Designing a nanobody against MraZ

The target is the transcriptional regulator MraZ from Cereibacter sphaeroides.

Target sequence: MAEAFRGEYNQKVDAKARVSIPAPFRRVIEAGDPKFSGGRSSFVLVYGGDRSYVECYTISEMERIEERIRSLPMGTPKRRYLERNMITLALNMELDEDGRIVLPPKGREKLGISPDELKGGTEATFAGTLNKFQIWKADIYAAELAAEEEVLLPPGADMLSLLEETGL

Starting nanobody, numbered sequentially along the chain rather than by an antibody scheme: QVQLVETGGGLVQPGGSLKLSCAASGSTGRIFLSGWYRQAPGKQRELVATMLSGGRTLSEDSVKGRFTISRDNAKNTVYLQMNSLKPEDTAVYYCNAVFLNSGGQRYWGQGTQVTVSS

Here is the predicted structure of the unmutated complex.
Amino acid sequence: MAEAFRGEYNQKVDAKARVSIPAPFRRVIEAGDPKFSGGRSSFVLVYGGDRSYVECYTISEMERIEERIRSLPMGTPKRRYLERNMITLALNMELDEDGRIVLPPKGREKLGISPDELKGGTEATFAGTLNKFQIWKADIYAAELAAEEEVLLPPGADMLSLLEETGL
Amino acid sequence: QVQLVETGGGLVQPGGSLKLSCAASGSTGRIFLSGWYRQAPGKQRELVATMLSGGRTLSEDSVKGRFTISRDNAKNTVYLQMNSLKPEDTAVYYCNAVFLNSGGQRYWGQGTQVTVSS
């Protein structure tokens, strides 16, 4: 089976903005890095889009996305939007020997991590979505989930009821 | 001090439209999550519409297609466009918001009255 980003993990972010990549995610990153040979693996962090998290892709997955963007007609609004938000507003990241990264300033800004929060320490949530993962400030991630649930589930409703189509 | 202030309520005839505004002041952070709730006399407060991360919006079924939530990031303001208003939409409408710099804390406005009657 192909490696995939699965699960949700909370990781501490220290005052120097260092954060450990969850071990299961490190294996997926390594599998998706063509140049990985037992040293340091790399991935792409995308801070584009009007959202409050960053999306992270393996090198291989980003290459596939880039190929699809190149297939769009040149000069069109859709292609320009994707180039800006997926390619221009992105950074190549490398894990250190301990499996950590430094969250870049643009990433911290996107997540809403202030300098004061960084100094006091904070938490990030890593959320796997198969061929990519997201990094969120943990409290913001919790607030997002709570807001979505409030709309989708009446109080007391079972979440599995969302699998059923009712007299639509 | 962070404040949310709703404006745009009033009296309108059935079938009419109103646009509510919710302006944030005193905040140094951008609105991350926002929502509109309403409370009719003798009823519990209910969710009307919410805007999630990335601008994705969700609405209750009773207002879907009639109400649209939107945001102006430059003004740090959230809107609720209400069309095809019905008498059952009569309520006090409240906004709330979570700011990126708030640690997930939800702030509430004081509310604005919307009355739909002939």

All structures and outcomes described here are computed predictions, and none has been measured in an experiment.

The first design makes Arg30Phe, Phe32Tyr and Ser53Gly in the starting nanobody, which serves as the parent, the best design so far. Binder Arg30 forms a salt bridge with target Asp50, and binder Phe32 lies against target Ser52, Trp136, Ile140 and Glu144. Binder Ser53 touches target Trp136 and makes a backbone hydrogen bond to Glu144. This variant is predicted to bind the target far worse, and its placement is uncertain. Losing the salt bridge may contribute, but the three mutations cannot be separated.

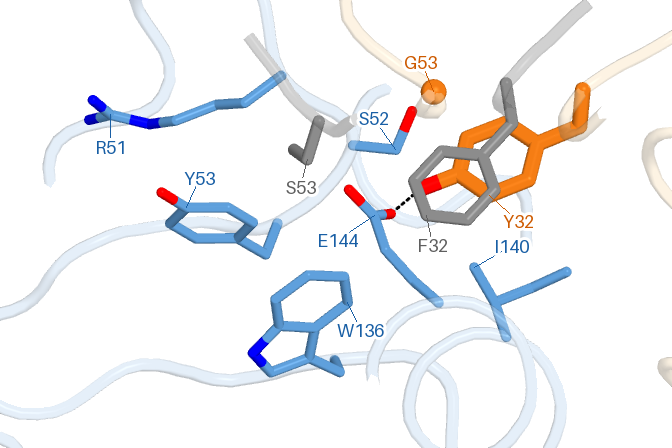
Phe32Tyr and Ser53Gly near target Ser52, Trp136 and Glu144, with old side chains in gray, new ones in orange and target residues in blue. The close-ups each come from a single predicted structure, whose polar contacts are dashed; the text follows the consensus of the predictions, so the two can differ.

The second design combines Gly55Ser, Phe99Ile and Leu100Val. Binder Gly55 and Phe99 only graze target Asp50 and Ile140, respectively, while binder Leu100 rests on target Gly112 and Ile140 and hydrogen-bonds through its backbone to Lys137. For this combination, the prediction is looser binding. No reliable arrangement emerges to show which mutation is responsible.

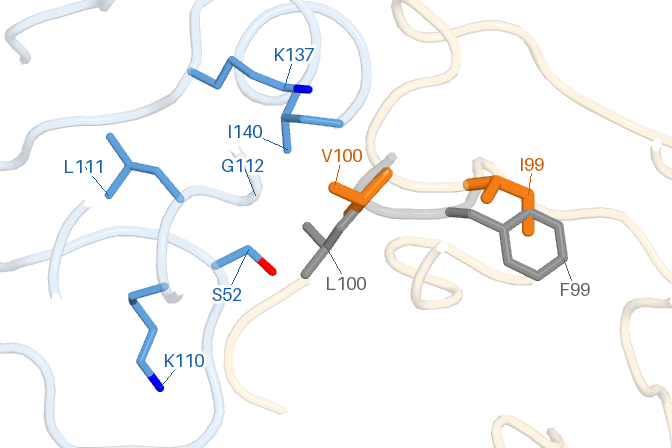
Leu100Val and Phe99Ile, with target Gly112, Lys137 and Ile140.

Next comes Leu33Tyr, in CDR1, where the leucine sits against Ala143, Glu144 and Ala147 of a target helix. With tyrosine in place, the modelled binder engages the target far worse than the parent does. Its contacts are uncertain, but a large, rigid ring plausibly lacks room against the helix.

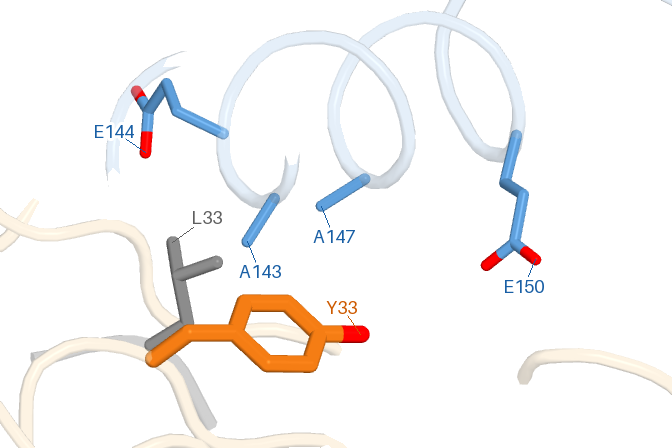
Leu33Tyr beside target Ala143, Glu144 and Ala147.

The fourth design carries Gly54Glu, Gly104Asp and Arg106Thr. Binder Gly54 shares a backbone-to-backbone hydrogen bond with target Asp50. Binder Gly104 lightly touches target Asp139 and Ile140, and binder Arg106 just reaches target Ala147. These mutations are expected to weaken the complex greatly, and no dependable pose results. Each makes the binder more negative, so repulsion from this acidic surface is a reasonable inference for the set.

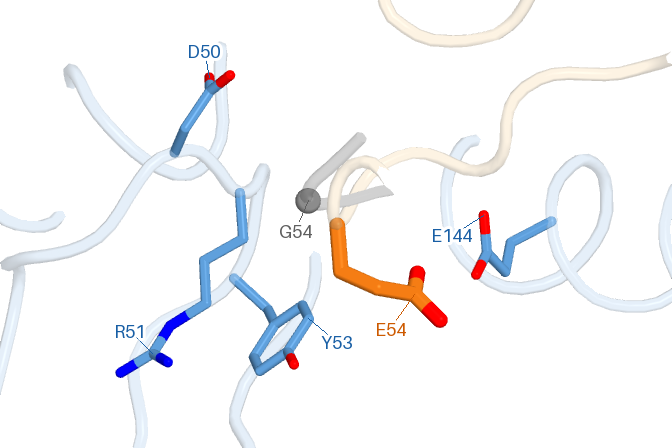
Gly54Glu, overlaid on the parent's pose, near target Asp50, Arg51, Tyr53 and Glu144.

Ser53Tyr changes the CDR2 serine that nestles against target Trp136 and bonds through its backbone to Glu144. The prediction is that this leaves the binder holding the target far less tightly. The new contacts cannot be assigned, though the serine probably occupies a space too tight for an aromatic ring.

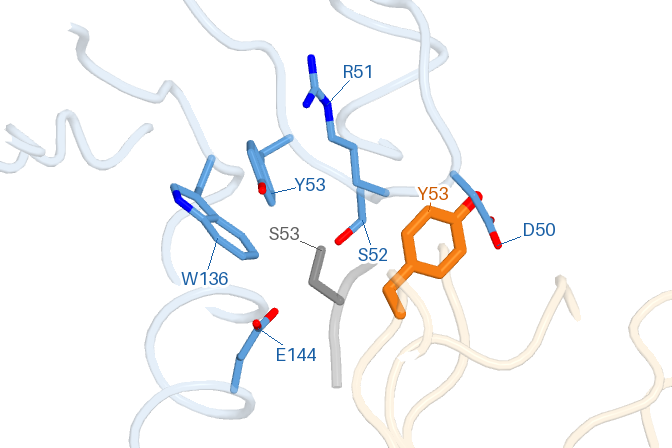
Ser53Tyr among target Ser52, Tyr53, Trp136 and Glu144.

Leu52His alters the neighboring binder residue, which lies along target Glu144, Ala147 and Glu148. With this mutation, the computed affinity falls sharply, and the binding geometry is unresolved. Leucine can cover alanine and the methylene groups of glutamates, a job that a flat, polar histidine may do poorly.

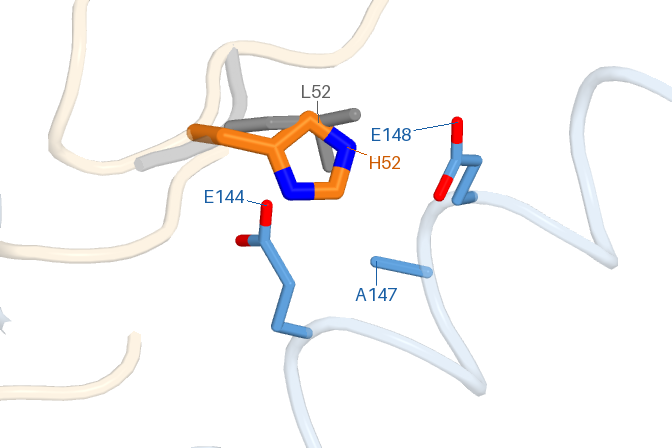
Leu52His, overlaid on the parent's pose, with target Glu144, Ala147 and Glu148.

Gly103Arg places a long, basic side chain in CDR3, where the glycine has only marginal contact with target Asp139. The Gly103Arg variant is predicted to bind the target better. The arginine lies against target Glu117 and Asp139 and forms a salt bridge with Glu117, suggesting that its reach and charge both help. Binder Ser102 gains a backbone hydrogen bond to target Lys137, while binder Gly54 loses its bond to target Asp50. This design becomes the parent.

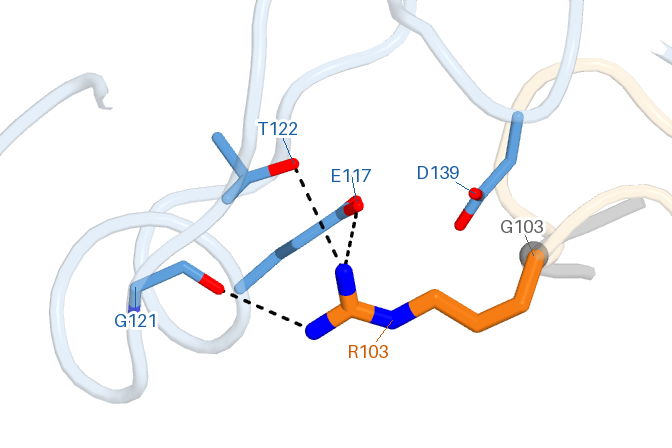
Gly103Arg with target Glu117, Gly121, Thr122 and Asp139.

Arg103Phe then replaces that arginine, the partner of target Glu117 and Asp139, with an aromatic residue. On this binder, the mutation gives much looser predicted binding, with no trustworthy placement. Phenylalanine cannot pair with carboxylates, so bulk alone seems not to be what this site rewards.

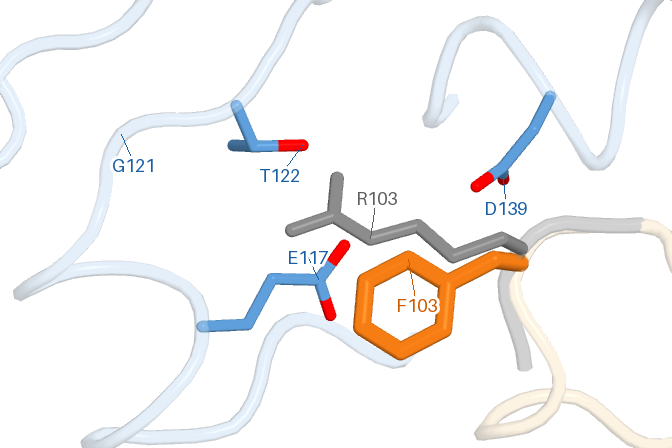
Arg103Phe near target Glu117 and Asp139.

Phe99Leu changes a CDR3 residue that only brushes target Ile140. With leucine in place, the target is predicted to be engaged less well than by the parent. The leucine brushes Ile140 too, and binder Arg71 gains a salt bridge with target Asp50, so the contacts do not explain the loss.

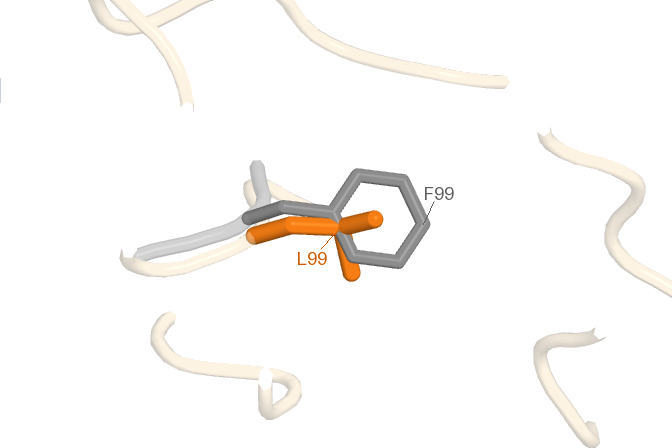
Phe99Leu, with no target residue close enough to be drawn.

Ser102Trp enlarges the CDR3 serine whose backbone bonds to target Lys137. This mutation is expected to weaken the complex severely. The pose is unclear, but although a backbone bond needs no particular side chain, a bulky indole could keep the loop from settling close enough to make it.

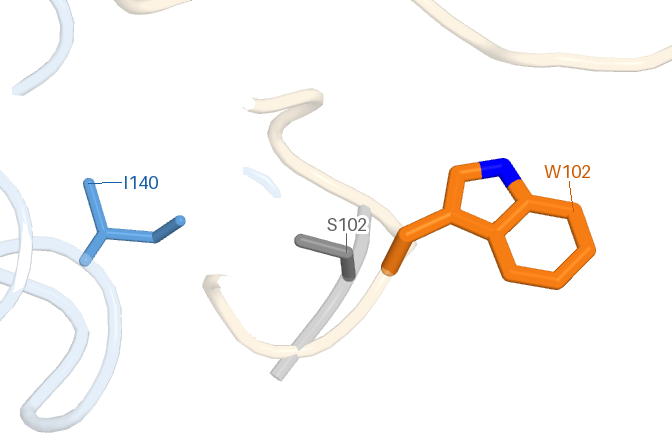
Ser102Trp beside target Ile140.

Phe32Ala removes the CDR1 ring that contacts target Ser52, Trp136, Ile140 and Glu144. According to the prediction, this leaves the binder holding the target more tightly. Alanine keeps only the Ile140 contact, and the surroundings adjust. Binder Leu52 trades target Ala147 for Glu144, binder Leu58 gains target Glu148, and binder Arg71 gains a salt bridge with target Asp50. Binder Arg30 loses a hydrogen bond to target Ser52, and binder Leu100 loses touch with target Ile140. Perhaps the smaller residue lets the whole face seat better. This design, which retains Arg103, is the new parent.

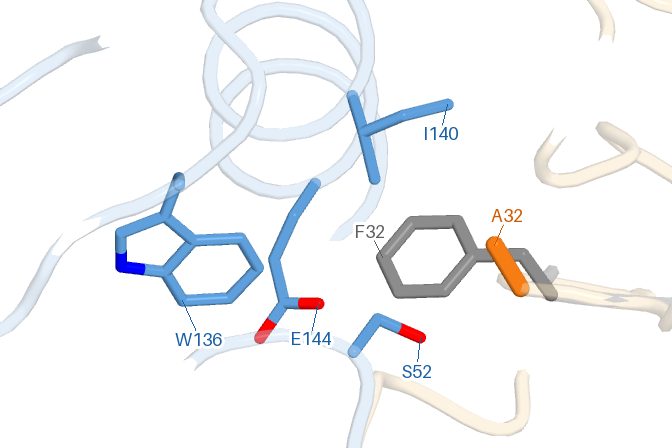
Phe32Ala with target Ser52, Trp136, Ile140 and Glu144.

The twelfth design combines Leu33Gln, Gly54Asp and Ser102Asn. Binder Leu33 now rests on target Ala143 and Glu144, binder Gly54 grazes target Asp50 and Arg51, and binder Ser102 skims target Lys137 and Ile140. With these mutations, the predicted affinity falls. Binder Gln33 meets target Ala147, and binder Asn102 has no lasting contact. Binder Asp54 touches target Tyr53 but sits near the like-charged Glu144. Binder Leu100 regains target Ile140, while framework Tyr37 and Leu47 lose packing against target Glu150 and Val151, respectively. Repulsion and poorer helix packing may both contribute.

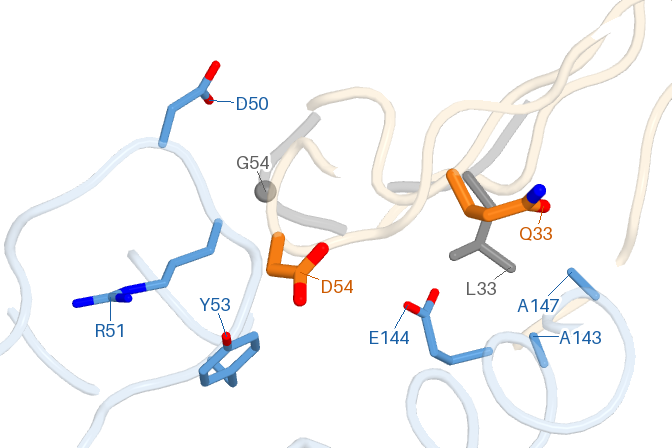
Leu33Gln and Gly54Asp near target Tyr53, Ala143, Glu144 and Ala147.

Thr50Glu replaces a CDR2 threonine that leans on target Val151. The Thr50Glu variant is predicted to bind far worse, and it cannot be placed reliably. A likely reason is that it puts a negative charge against a nonpolar valine, close to target Glu148 and Glu150.

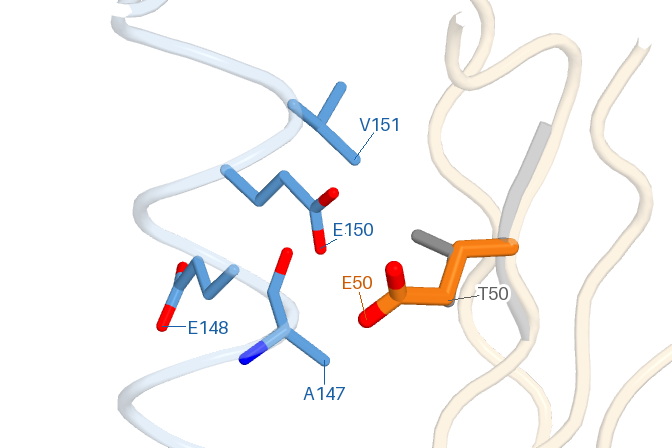
Thr50Glu, overlaid on the parent's pose, with target Glu148, Glu150 and Val151.

Gly55Glu adds a side chain where CDR2 makes glancing contact with target Asp50. Here the modelled binding is about the same as the parent's. The glutamate lies against Asp50 despite their like charges, while binder Leu52 gains target Ala147 and binder Arg56 forms a salt bridge with target Glu144. These effects may cancel, and the mutation is not kept.

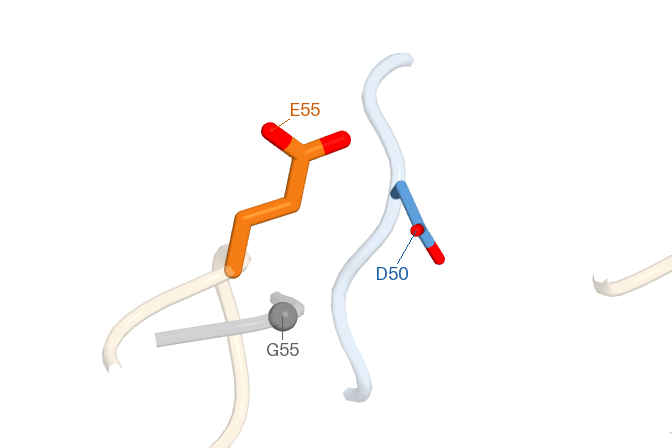
Gly55Glu beside target Asp50.

The fifteenth design combines Leu33Ile, Leu100Asn and Arg106Lys. Binder Leu33 contacts target Ala143 and Glu144, binder Leu100 touches target Gly112 and bonds through its backbone to Lys137, and binder Arg106 skims target Ala143, Ala147 and Glu150. With these mutations in place, the target is predicted to be engaged better than by the parent.

Binder Ile33 and Asn100 keep the old contacts, and the asparagine adds contact with target Leu111 and a hydrogen bond to the backbone of target Lys110. Binder Lys106 forms a salt bridge with target Glu150. Binder Ser102 regains its backbone bond to target Lys137, while binder Ala32 loses target Ile140. The added polar contacts plausibly explain the gain, though no single mutation can be credited. All three pass into the new parent.

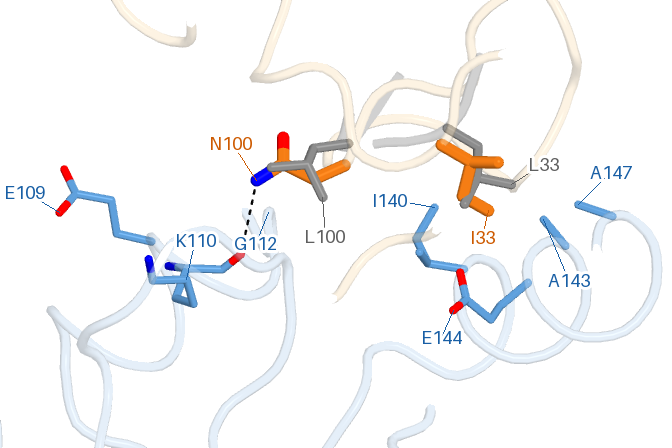
Leu100Asn and Leu33Ile with target Lys110, Gly112, Ala143 and Glu144.

The sixteenth design carries Arg30Glu, Ser53Arg and Asn100Asp. Binder Arg30 pairs with target Asp50 while lying near the like-charged Lys110. Binder Ser53 hydrogen-bonds to target Ser52 and Glu144 and touches Tyr53 and Trp136, and binder Asn100 has the contacts just described. The set is expected to weaken the complex greatly, and its geometry is uncertain. Reversing the charge beside target Asp50 and crowding the serine's site are both possible causes.

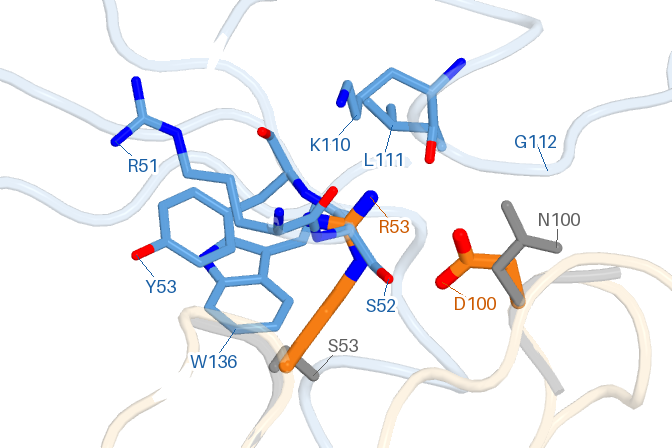
Ser53Arg and Asn100Asp, overlaid on the parent's pose, near target Tyr53, Lys110, Gly112 and Trp136.

Leu58His changes a CDR2 leucine resting on target Glu148 and Val151. The prediction leaves the binder holding the target about as tightly as before. Histidine keeps only the Val151 contact, suggesting that this residue's contact with Glu148 is dispensable. The parent stays unchanged.

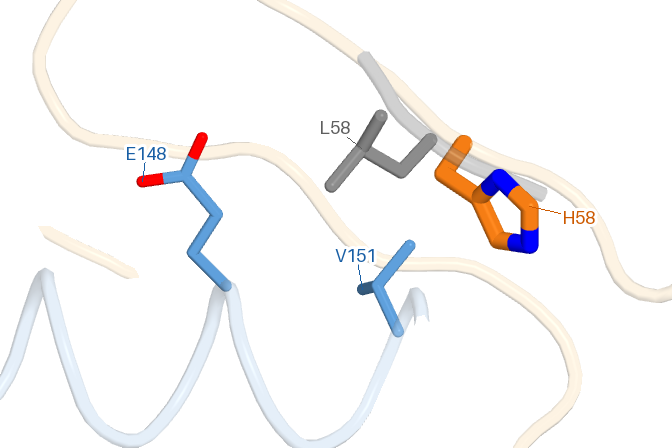
Leu58His with target Glu148 and Val151.

Gly54Phe puts a ring on the CDR2 residue that lightly touches target Asp50, Arg51, Tyr53 and Glu144. With this mutation, the computed affinity falls. The phenylalanine lies against target Tyr53, but binder Ser53 loses its own contact with that residue. Every design replacing Gly54 fares worse, so the loop may need glycine's small size or backbone freedom.

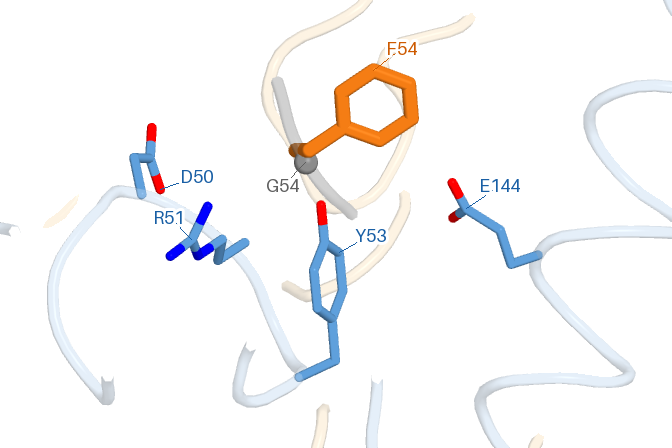
Gly54Phe among target Asp50, Arg51, Tyr53 and Glu144.

The best design overall is the fifteenth, carrying Phe32Ala, Leu33Ile, Leu100Asn, Gly103Arg and Arg106Lys. It is predicted to bind far better than the starting nanobody, and its interface is modelled with confidence.

Its sequence is: QVQLVETGGGLVQPGGSLKLSCAASGSTGRIAISGWYRQAPGKQRELVATMLSGGRTLSEDSVKGRFTISRDNAKNTVYLQMNSLKPEDTAVYYCNAVFNNSRGQKYWGQGTQVTVSS

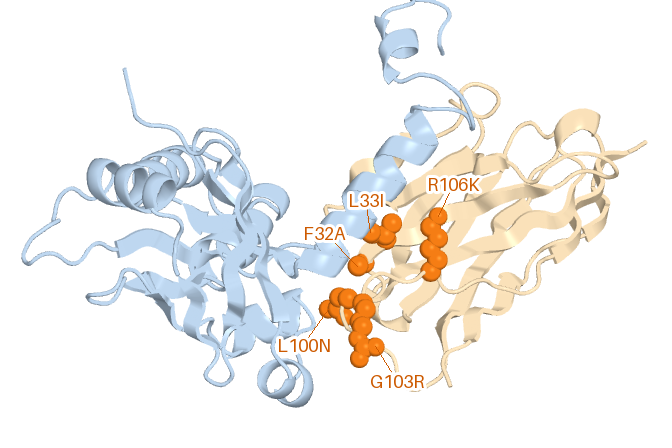
The whole final complex, with the target in pale blue, the binder in pale orange and side chains that differ from the start as orange spheres.

The predictions favor a binder that lays compact, mostly aliphatic side chains along the target helix from Ala143 to Val151. Binder Ile33, Leu47, Thr50, Leu52, Leu58 and Val98 provide this surface, and framework Tyr37 hydrogen-bonds to target Glu150. Binder position 58 tolerates histidine, whereas position 52 does not, and position 32 does better with alanine than with phenylalanine despite touching less of the target.

Around this surface, the favored design meets acidic residues with basic ones. Binder Arg30 and Arg71 pair with target Asp50, binder Arg56 with target Glu148, and binder Lys106 with target Glu150. Binder Arg103 rests on target Asp139, although its earlier salt bridge to Glu117 is absent from the final model. Small polar residues at binder positions 53, 73, 100 and 102 supply hydrogen bonds through their side chains or backbones.

The predictions argue against aromatic residues at binder positions 33, 53, 54, 102 and 103, against glutamate at 50, and against replacing Phe99 with leucine. Added negative charge is best avoided too, since it is roughly neutral at position 55 and otherwise appears only in designs predicted to bind worse.